Redesigning a Helical Minibinder Against a DsrE Family Protein

The target is a DsrE family protein from the marine bacterium Reinekea, and the sequence shown may be only one domain of it. Proteins of this family are commonly linked to sulfur metabolism.

Target sequence: MQCNKVFAILSFALTAAVSAENLSPGIVTTSPYVAQIEAHTATELDHILQRVDSILKEEQSYSVSSPVALVLHGAEIQAFLKSNYQQNQALVDLAAKLDAYNAVEIQVCETWMRLNGVDHSQLPPFISTVPYGPAAEAALVDQGYEYF

The binder is a minibinder of 89 residues, built from helices.

Starting binder sequence: MKRRELRLLIILKRLEKYFEKASDDDMHWLFPYFEAFFEELGNKKFEKKFREKIEEFFERNSPSGDFRELVKPLMFELKFLFEKFVRRR

Here is the predicted structure of the unmutated complex.
């Protein structure tokens, strides 16, 4: 197949370019970040959002060109349900503030939503969704996202 | 260079995006975005006036008030304040 020969050449050139960039000590790059979510609790989520907020408040450290991605796929999603807002007001308001600054990108697993009878209208407007949270997180890491 | 200007622009663009997409019963979700804008602007007099407008709105429109009526004029005020901020710098 003649297309395979062309793709192989382009892939090799791109790999070489990445390797050369990694060997260039004078180049400063900002890696995109994805949150490491292990416990899937509102407390863990709050701690992550507080870390982002403290970075945002430091003037000399705010130069991030991309938001920290949060891929939620467990019970922590319940903290963002509109019906639970009174119990989670501080957490949700912090998330909205960080979204206002484009400091976070909060993504919710559609598989979890389906299994728990949740649709988009039950979540705040700043929440986006992904088909399957664990795969979306893995894809971000494969794209070069570093854990936050 | 213009860290504050960039942050104000980012907040304003996200406000515009959600104002167009949000339903009327979601308009209250925009209030943290307005608060972020005025906090970043760093003008306590404007922040105080904004909070007073919110309080007046709830007193005038309670409890069946149309939040879109409140938010729409605030969006125009924010755009005007941003343009003045950019011109003065």
């Amino acid at each position: 197949m003649q297309c395979n020969k062309v793709f192989a050449i382009l892939s090799f050139a791109l790999t070489a370019a990445v390797s050369a960039e990694n060997l260039s000590p004078g180049i400063v790059t900002t890696s995109p970040y994805v949150a490491q979510i292990e416990a899937h609790t509102a407390t863990e989520l709050d701690h992550i959002l507080q870390r982002v907020d403290s970075i945002l408040k430091e003037e000399q450290s705010y130069s991030v060109s991309s938001p920290v991605a949060l891929v939620l796929h467990g019970a922590e999603i319940q903290a963002f349900l509109k019906s639970n807002y009174q119990q989670n007001q501080a957490l949700v308001d912090l998330a909205a503030k960080l979204d206002a600054y484009n400091a976070v990108e909060i993504q919710v697993c559609e598989t979890w939503m389906r299994l728990n009878g949740v649709d988009h209208s039950q979540l705040p407007p700043f929440i986006s969704t992904v088909p399957y949270g664990p795969a979306a997180e893995a894809a971000l890491v494969d794209q070069g996202y570093e854990y936050f | 260079m213009k860290r504050r200007e960039l942050r104000l622009l980012i907040i304003l663009k996200r406000l515009e995006k959600y104002f167009e997409k949000a339903s009327d019963d979601d308009m209250h979700w925009l209030f943290p975005y307005f608060e972020a804008f005025f906090e970043e602007l760093g003008n306590k007099k404007f922040e105080k006036k904004f909070r007073e407008k919110i309080e007046e709105f709830f007193e005038r429109n309670s409890p069946s008030g149309d939040f879109r009526e409140l938010v729409k004029p605030l969006m125009f005020e924010l755009k005007f304040l941003f343009e003045k901020f950019v011109r003065r710098r």

Every structure and every binding effect described here is a model's prediction, not an experimental finding.

The site on the target combines several kinds of surface. Its helices supply L56, V64, Y85, V92, D93, A96, K97, D99, A100 and Y101, while its loops supply E59, Q60, K82, N102, P124, P125 and F126. There are thus greasy and aromatic patches, an acidic residue at D99 and basic residues at K82 and K97.

In the starting model, the binder met this site with its first two helices. On helix 1, binder R7 hydrogen-bonded to the backbone of target L56, I10 and I11 lay against target Y101, and R14 and Y18 both engaged target D99. On helix 2, binder D26 formed a salt bridge with target K82, W29 covered a patch from K82 to P125, Y33 reached D99, and E40 hydrogen-bonded to Y101. In each trial, substitutions were made in the best design so far, the incumbent.

The first trial was E39R, on helix 2 of the binder. E39 made only a marginal contact with target K97. The prediction for E39R was probably a worse binder, so the starting design remained the incumbent. The new arginine lay at the fringe of target Y101, the modelled pose shifted, and binder I11 and Y33 lost contacts with A100 and A96. Replacing a negative charge with a positive one near K97 may have been unfavorable.

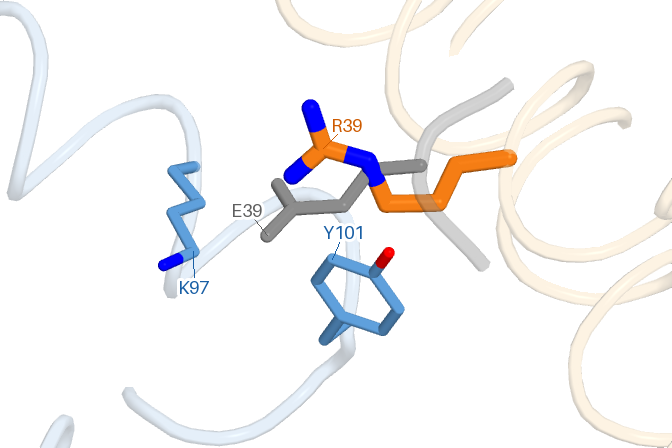
Close-up of E39R, with the old side chain in gray, the new one in orange and target residues K97 and Y101 in blue. Only one of the repeated predictions is pictured each time, with dashes for its possible hydrogen bonds; the text counts only contacts that most of the models share.

The second trial was D26M, also on helix 2, where D26 held target K82 through a salt bridge. If the binder is edited by D26M, it is predicted to bind the target about as strongly, and the incumbent was kept. M26 rested against K82, while neighboring binder D25 formed a salt bridge with the same lysine. That replacement charge pairing may explain why so little changed, even though E40 lost its hydrogen bond to Y101.

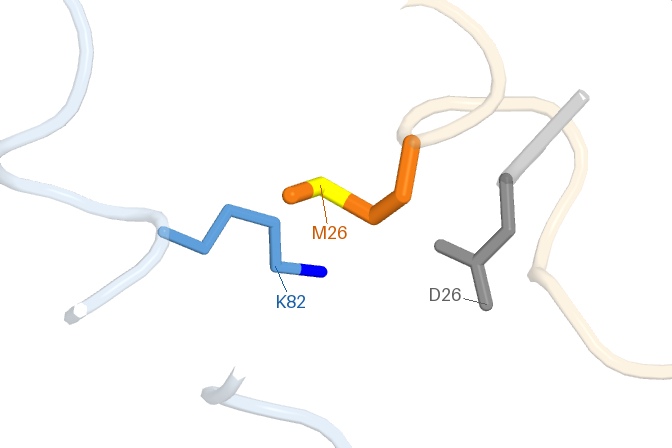
Close-up of D26M beside target residue K82.

The third trial was Y18H, on helix 1. Y18 hydrogen-bonded to target D99 and lay against P125 and F126. With Y18H, the binder was predicted to hold the target more firmly, and it became the new incumbent. H18 kept the hydrogen bond to D99 and the contact with F126 but gave up P125, and binder R14 lost some of its contacts with D99 and N102. The contact list does not account for the gain; a smaller, more polar ring may simply suit this spot beside an acid.

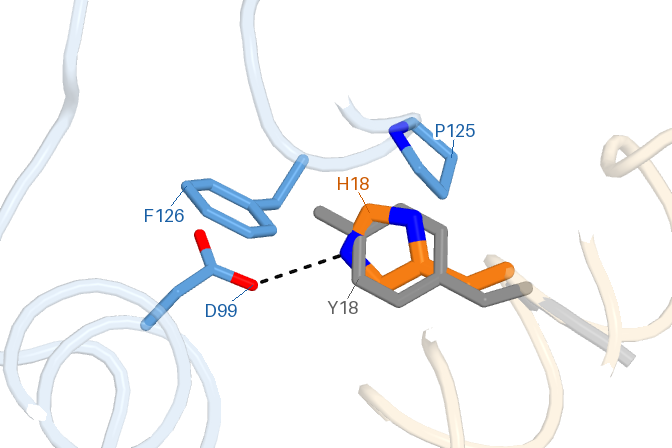
Close-up of Y18H near target residues D99, P125 and F126.

The fourth trial was R7Q, on helix 1. R7 hydrogen-bonded to the backbone of target L56 and packed against Y62 and Y101. The model suggested that R7Q leaves affinity for the target lower than before, so H18 stayed in an otherwise unchanged incumbent. Q7 retained only the contact with Y101, and the pose shifted. Glutamine is shorter than arginine and still polar, so it may have lost the hydrogen bond without gaining a greasy contact in return.

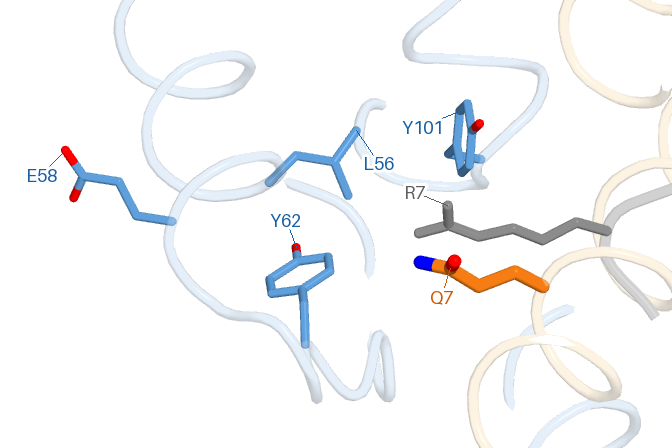
Close-up of R7Q, with target residues L56, E58, Y62 and Y101.

The fifth trial joined four substitutions, R3H/I10M/I11W/D26Q. In the incumbent, R3 touched target E59, I10 lay against Y101 and N102, I11 covered A100 and Y101, and D26 paired with K82 while touching P125. Introduced together, these substitutions gave a predicted affinity that was severely compromised, and the incumbent was retained. The model could not place the altered binder with confidence, so no new contacts can be read. Nor can the loss be assigned to any one of the four, although together they disturbed both greasy and charged contacts.

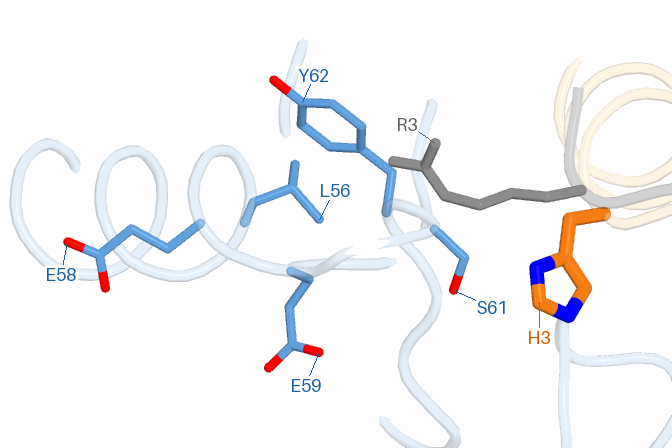
Close-up of R3H from the combined variant, with target residues L56, E58, E59, S61 and Y62.

The sixth trial returned to R7 with R7M, replacing the side chain that reached the backbone of target L56 and packed on Y62 and Y101. Predicted binding to the target after R7M was unchanged, tentatively, and the incumbent stood. M7 lay against V64 and Y101, and binder R3 now hydrogen-bonded to the backbone of L56. Greasy contact from methionine probably made up for the lost arginine interaction.

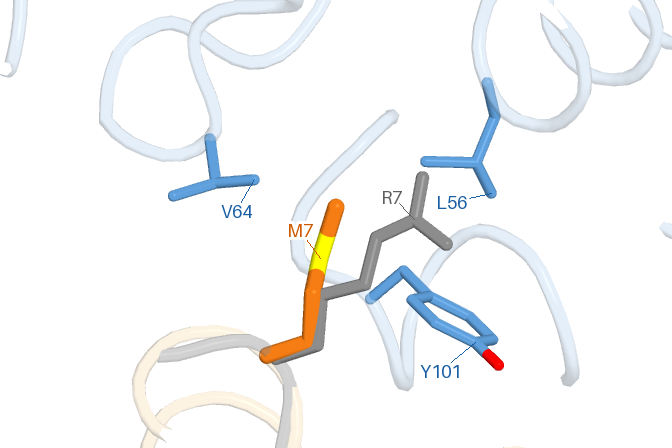
Close-up of R7M, the old binder laid onto the new pose, with target residues L56, V64 and Y101.

The seventh trial was E40K, on helix 2, where E40 hydrogen-bonded to target Y101. The prediction was probably a much worse binder, and the substitution was not carried forward. K40 only grazed Y101, and the pose shifted. Binder R7 lost its contacts with L56 and Y101, and I10 also lost Y101. New contacts from H18, H28 and E39 did not compensate. The reversed charge at position 40 may be incompatible with the incumbent's arrangement around Y101.

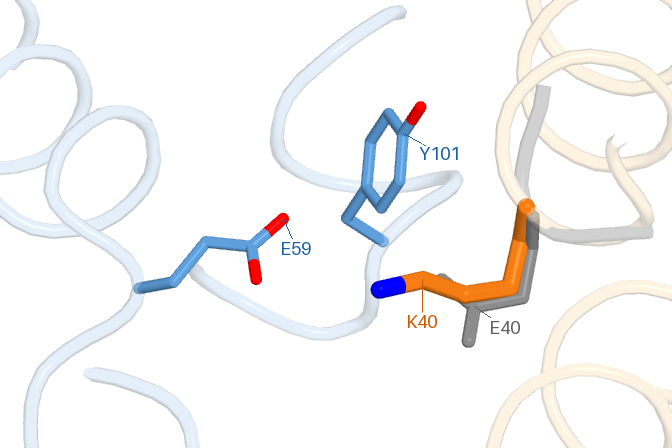
Close-up of E40K, the old binder laid onto the new pose, with target residues E59 and Y101.

The eighth trial was D66E, in a binder loop with no steady contact to the target. If the binder is edited by D66E, it is expected to bind about as strongly, and the incumbent was unchanged. E66 also stayed clear of the target. The substitution preserves the negative charge and adds only a little length, which fits the small effect.

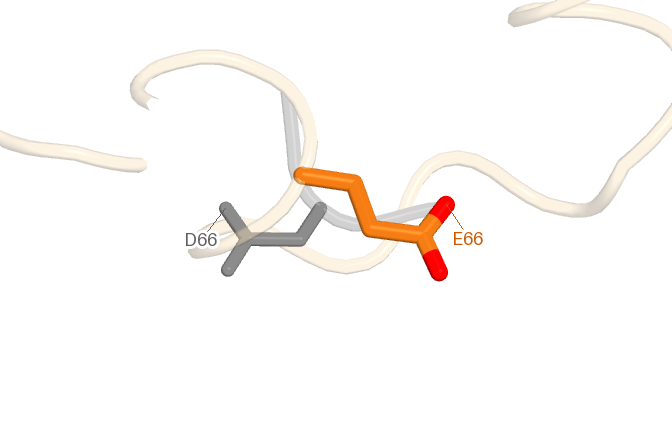
Close-up of D66E, where no target residue lies close enough to be drawn.

The ninth trial was E39W, at the helix 2 position that sat at the edge of target K97. With E39W, the binder was predicted to hold the target less firmly, and E39 was kept. W39 made only slight contact with Y101, the pose shifted, and binder R7 lost its contact with Y62. As with arginine here, the substitution removed a negative charge near K97, which may matter, though the weak original contact makes this uncertain.

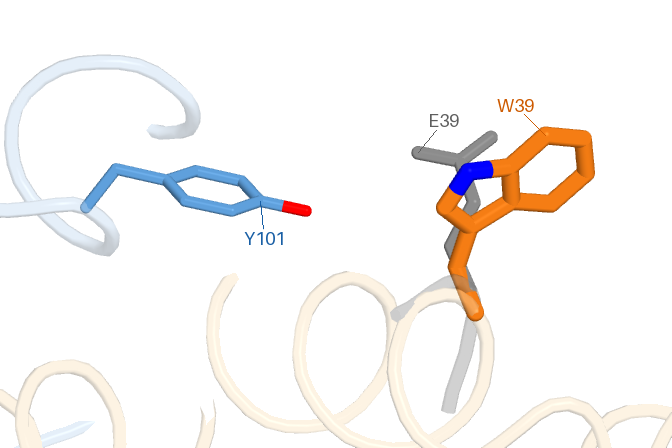
Close-up of E39W, the old binder laid onto the new pose, with target residue Y101.

The tenth trial was R7F. The arginine on helix 1 still hydrogen-bonded to the backbone of target L56 and packed on Y62 and Y101. The model suggested that R7F leaves affinity for the target about where it was, so the incumbent remained. F7 packed on L56 and Y101, and R3 gained a hydrogen bond to the backbone of L56, while A36 lost Y101 as the pose shifted. Like methionine, phenylalanine probably exchanged polar contact for greasy contact.

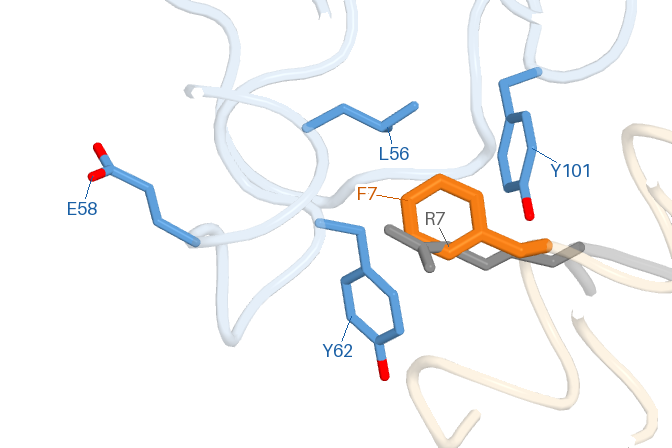
Close-up of R7F, with target residues L56, E58, Y62 and Y101.

The eleventh trial was R14Q, on helix 1. R14 formed a salt bridge with target D99, hydrogen-bonded to the backbone of that residue, and packed on A100 and N102. Introduced into the binder, R14Q gave a predicted affinity that was improved, and the variant became the new incumbent. Q14 hydrogen-bonded to both the side chain and the backbone of D99 and kept its contacts with A100 and N102. A neutral, shorter side chain may meet D99 adequately without the full charge of arginine.

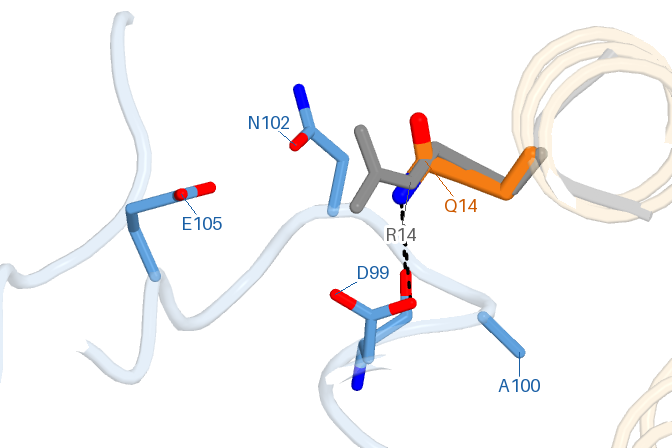
Close-up of R14Q, with target residues D99, A100, N102 and E105.

The twelfth trial was W29Y, on helix 2. W29 lay across target K82, Y85, V92, P124 and P125. Predicted binding after W29Y was unchanged, tentatively, and W29 stayed in the incumbent. Y29 touched the same five residues. Binder H28, P32 and Y33 gained contacts with Y85, D93 and A96, while R7 lost its packing on L56. Retaining an aromatic ring probably preserved most of what this position offered.

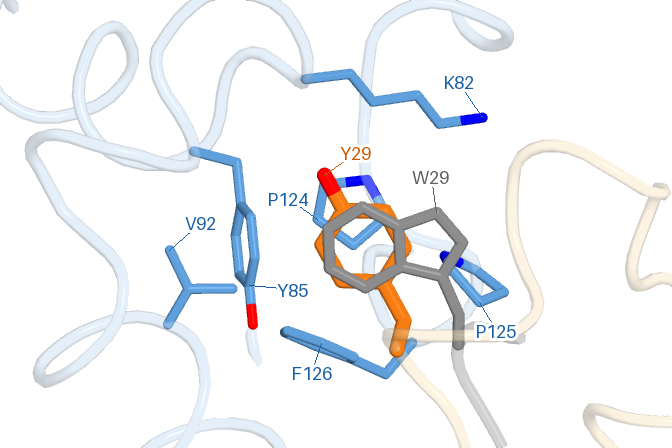
Close-up of W29Y, with target residues K82, Y85, V92, P124, P125 and F126.

The thirteenth trial was I54V, on helix 3, where I54 had no steady contact with the target. The prediction was probably a neutral change, and the incumbent was kept. V54 likewise made no steady contact. Isoleucine and valine are both greasy and similar in shape, so a small effect is unsurprising.

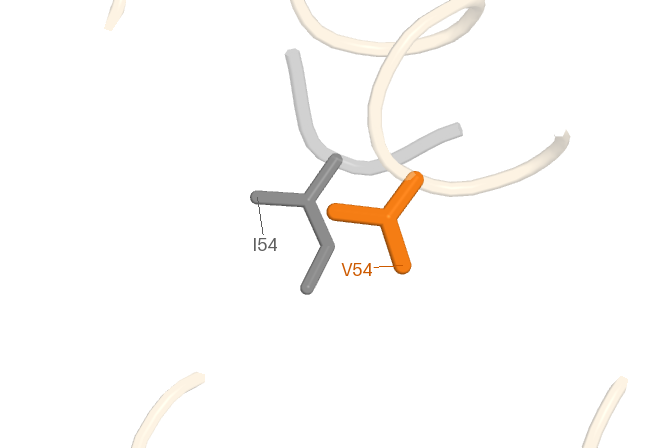
Close-up of I54V, where no target residue lies close enough to be drawn.

The fourteenth trial combined I10L/I11T/Q14K/E40R. I10 packed on target Y101 and N102, I11 on A100 and Y101, Q14 engaged D99, A100 and N102, and E40 hydrogen-bonded to Y101. If the binder is edited by this set, it is predicted to bind far less strongly, and none of the four was carried forward. L10 only brushed N102, and T11 hydrogen-bonded to the backbone of A100. K14 paired with D99 and E105, and R40 hydrogen-bonded to the backbone of Y101. The pose shifted, and R7 lost L56 and Y101. The added polar contacts apparently did not repay the greasy contacts lost, but the four effects cannot be separated.

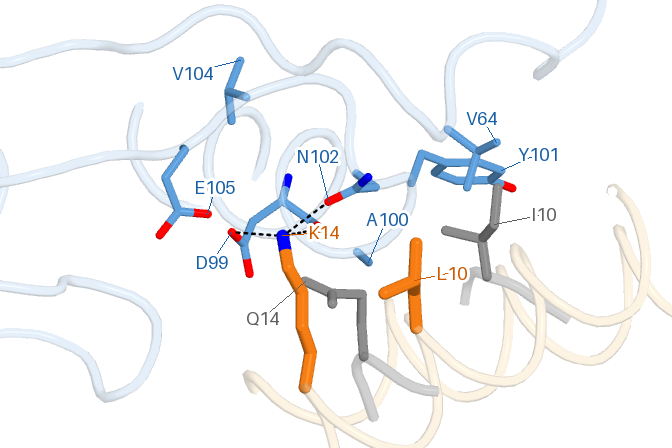
Close-up of Q14K and I10L, with target residues V64, D99, A100, Y101, N102, V104 and E105.

The fifteenth trial combined R3I/I11M/W29V/Y33I. R3 hydrogen-bonded to the backbone of target E59, and I11 packed on A100 and Y101. W29 covered the patch from K82 to P125, and Y33 hydrogen-bonded to D99 while packing on it and A100. With this set, the binder was predicted to hold the target far less firmly, and the incumbent survived. No trustworthy placement emerged, so the new contacts are unknown. Removing two aromatic side chains at once may have contributed, but no single substitution can be blamed.

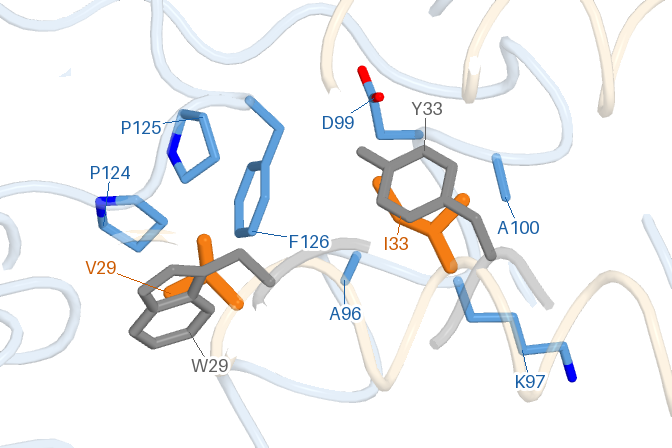
Close-up of W29V and Y33I, the variant laid onto the earlier design's pose, with target residues A96, K97, D99, A100, P124, P125 and F126.

The sixteenth trial combined R3A/I10V/Q14K/W29Y. The old side chains reached the backbone of target E59 from R3, Y101 and N102 from I10, D99, A100 and N102 from Q14, and the K82 to P125 patch from W29. The model suggested that the set leaves affinity about where it was, so the incumbent was retained. A3 touched S61, V10 kept Y101, K14 formed a salt bridge with D99, and Y29 held the whole patch. R7 lost L56, while H28, P32 and Y33 gained contacts. These gains and losses may roughly have balanced.

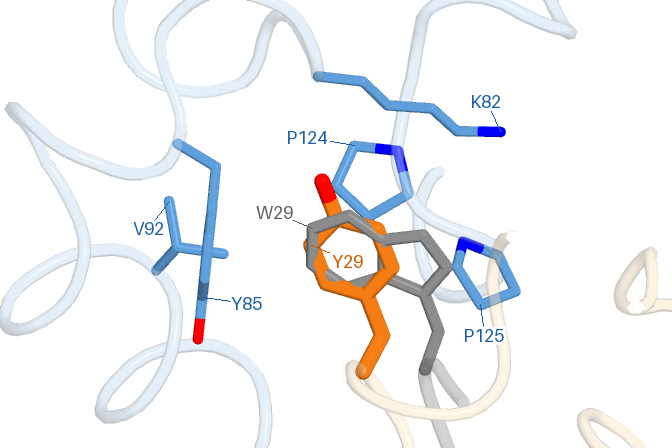
Close-up of W29Y from the combined variant, with target residues K82, Y85, V92, P124 and P125.

The seventeenth trial combined R3L/L6R/I10T/W29Y. R3 hydrogen-bonded to the backbone of target E59, L6 had no steady contact, I10 packed on Y101 and N102, and W29 covered its usual patch. Introduced together, they gave a predicted affinity that was improved, and the variant became the new incumbent. L3 made no steady contact, R6 packed on V64, T10 kept both of its neighbors, and Y29 kept the full patch. W29Y alone had been neutral, so the gain probably depended on the other substitutions or on the combination; the contacts do not say which.

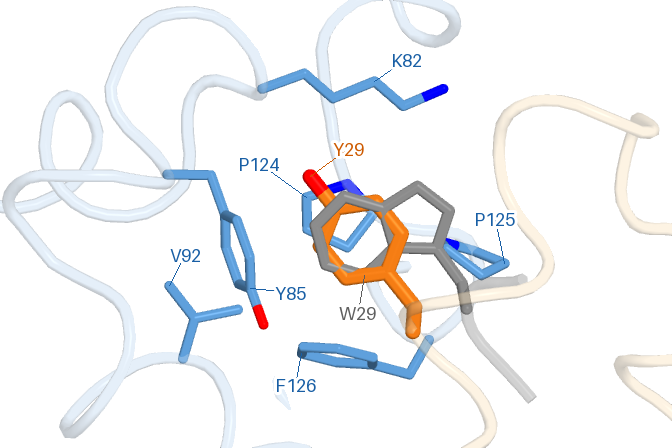
Close-up of W29Y from the combined variant, with target residues K82, Y85, V92, P124, P125 and F126.

The eighteenth trial was L41S, on helix 2, where L41 made no steady contact with the target. Predicted binding after L41S was reduced, tentatively, and L41 was kept. S41 did not touch the target either, so the interface contacts do not explain the loss. Exchanging a large greasy side chain for a small polar one may have weakened the binder's own packing.

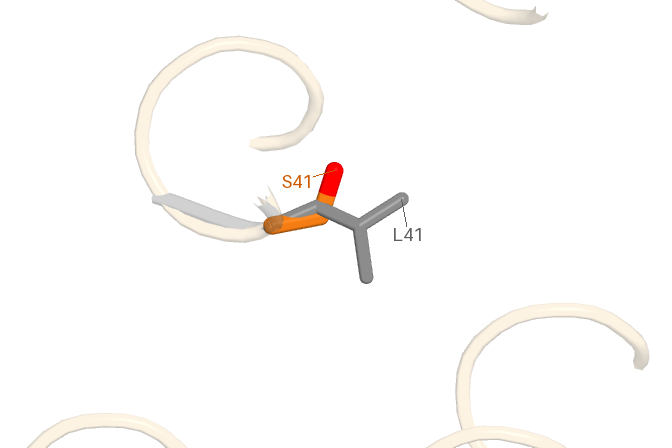
Close-up of L41S, where no target residue lies close enough to be drawn.

The nineteenth trial was K79R, on helix 4, again without steady target contact before the substitution. The prediction was probably a neutral change, and K79 stayed. R79 also remained away from the target, and the positive charge was preserved, consistent with little effect.

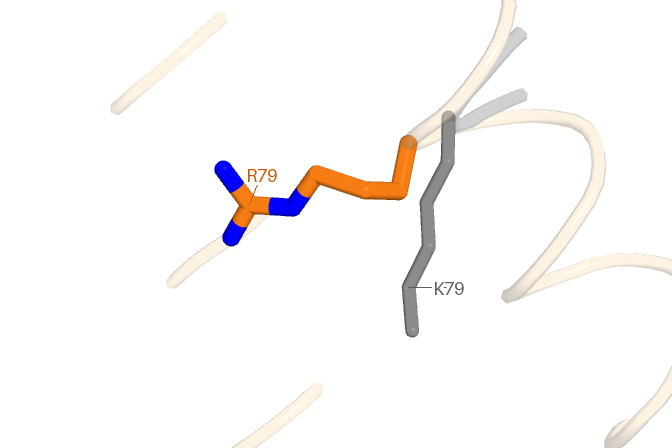
Close-up of K79R, where no target residue lies close enough to be drawn.

The best design overall was therefore the one from the seventeenth trial. It carries R3L, L6R, I10T, R14Q, Y18H and W29Y relative to the start, and was predicted to be a far better binder than the starting design.

Final binder sequence: MKLRERRLLTILKQLEKHFEKASDDDMHYLFPYFEAFFEELGNKKFEKKFREKIEEFFERNSPSGDFRELVKPLMFELKFLFEKFVRRR

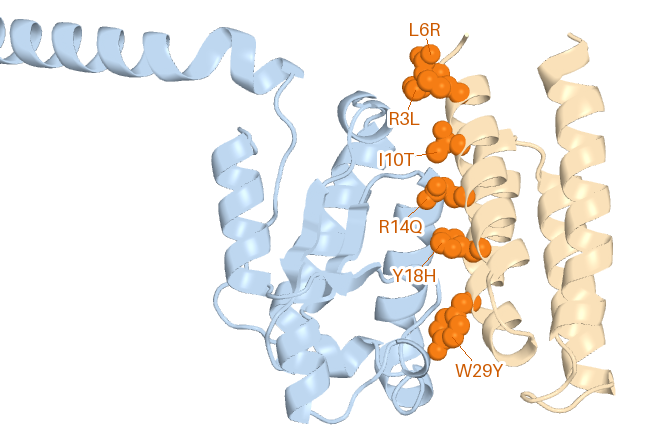
The whole final complex, with the target in pale blue, the binder in pale orange and the side chains that differ from the start shown as orange spheres.

For this target, the predictions favor a two-helix face that combines aromatic and greasy packing with selected polar contacts. At position 29, an aromatic side chain suits the patch formed by target K82, Y85, V92, P124 and P125; tyrosine served as well as tryptophan. Near D99, histidine at 18 and glutamine at 14 were each favored when tested alone, and Y33 supplied a further hydrogen bond. Lysine at 14 appeared only in combinations, with mixed outcomes, so its own effect remains open.

Position 7 can use arginine to reach the backbone of L56, or methionine or phenylalanine to pack nearby, but glutamine was disfavored. Around Y101, I11 and E40 are worth keeping: E40K was strongly disfavored, while replacements of I11 failed only in company. Position 10 accepted threonine in the best combination, so it need not be greasy. An acid near K82 is sensible, though D26M was tolerated when D25 took over the pairing.

The predictions also advise against replacing E39 with arginine or tryptophan, and against assuming that a residue away from the target is free to change, as L41S showed. Finally, extra polar contacts should not be bought at the cost of the packing around L56 and Y101. The benefits of R3L, L6R and I10T remain a shared result until each is tested alone.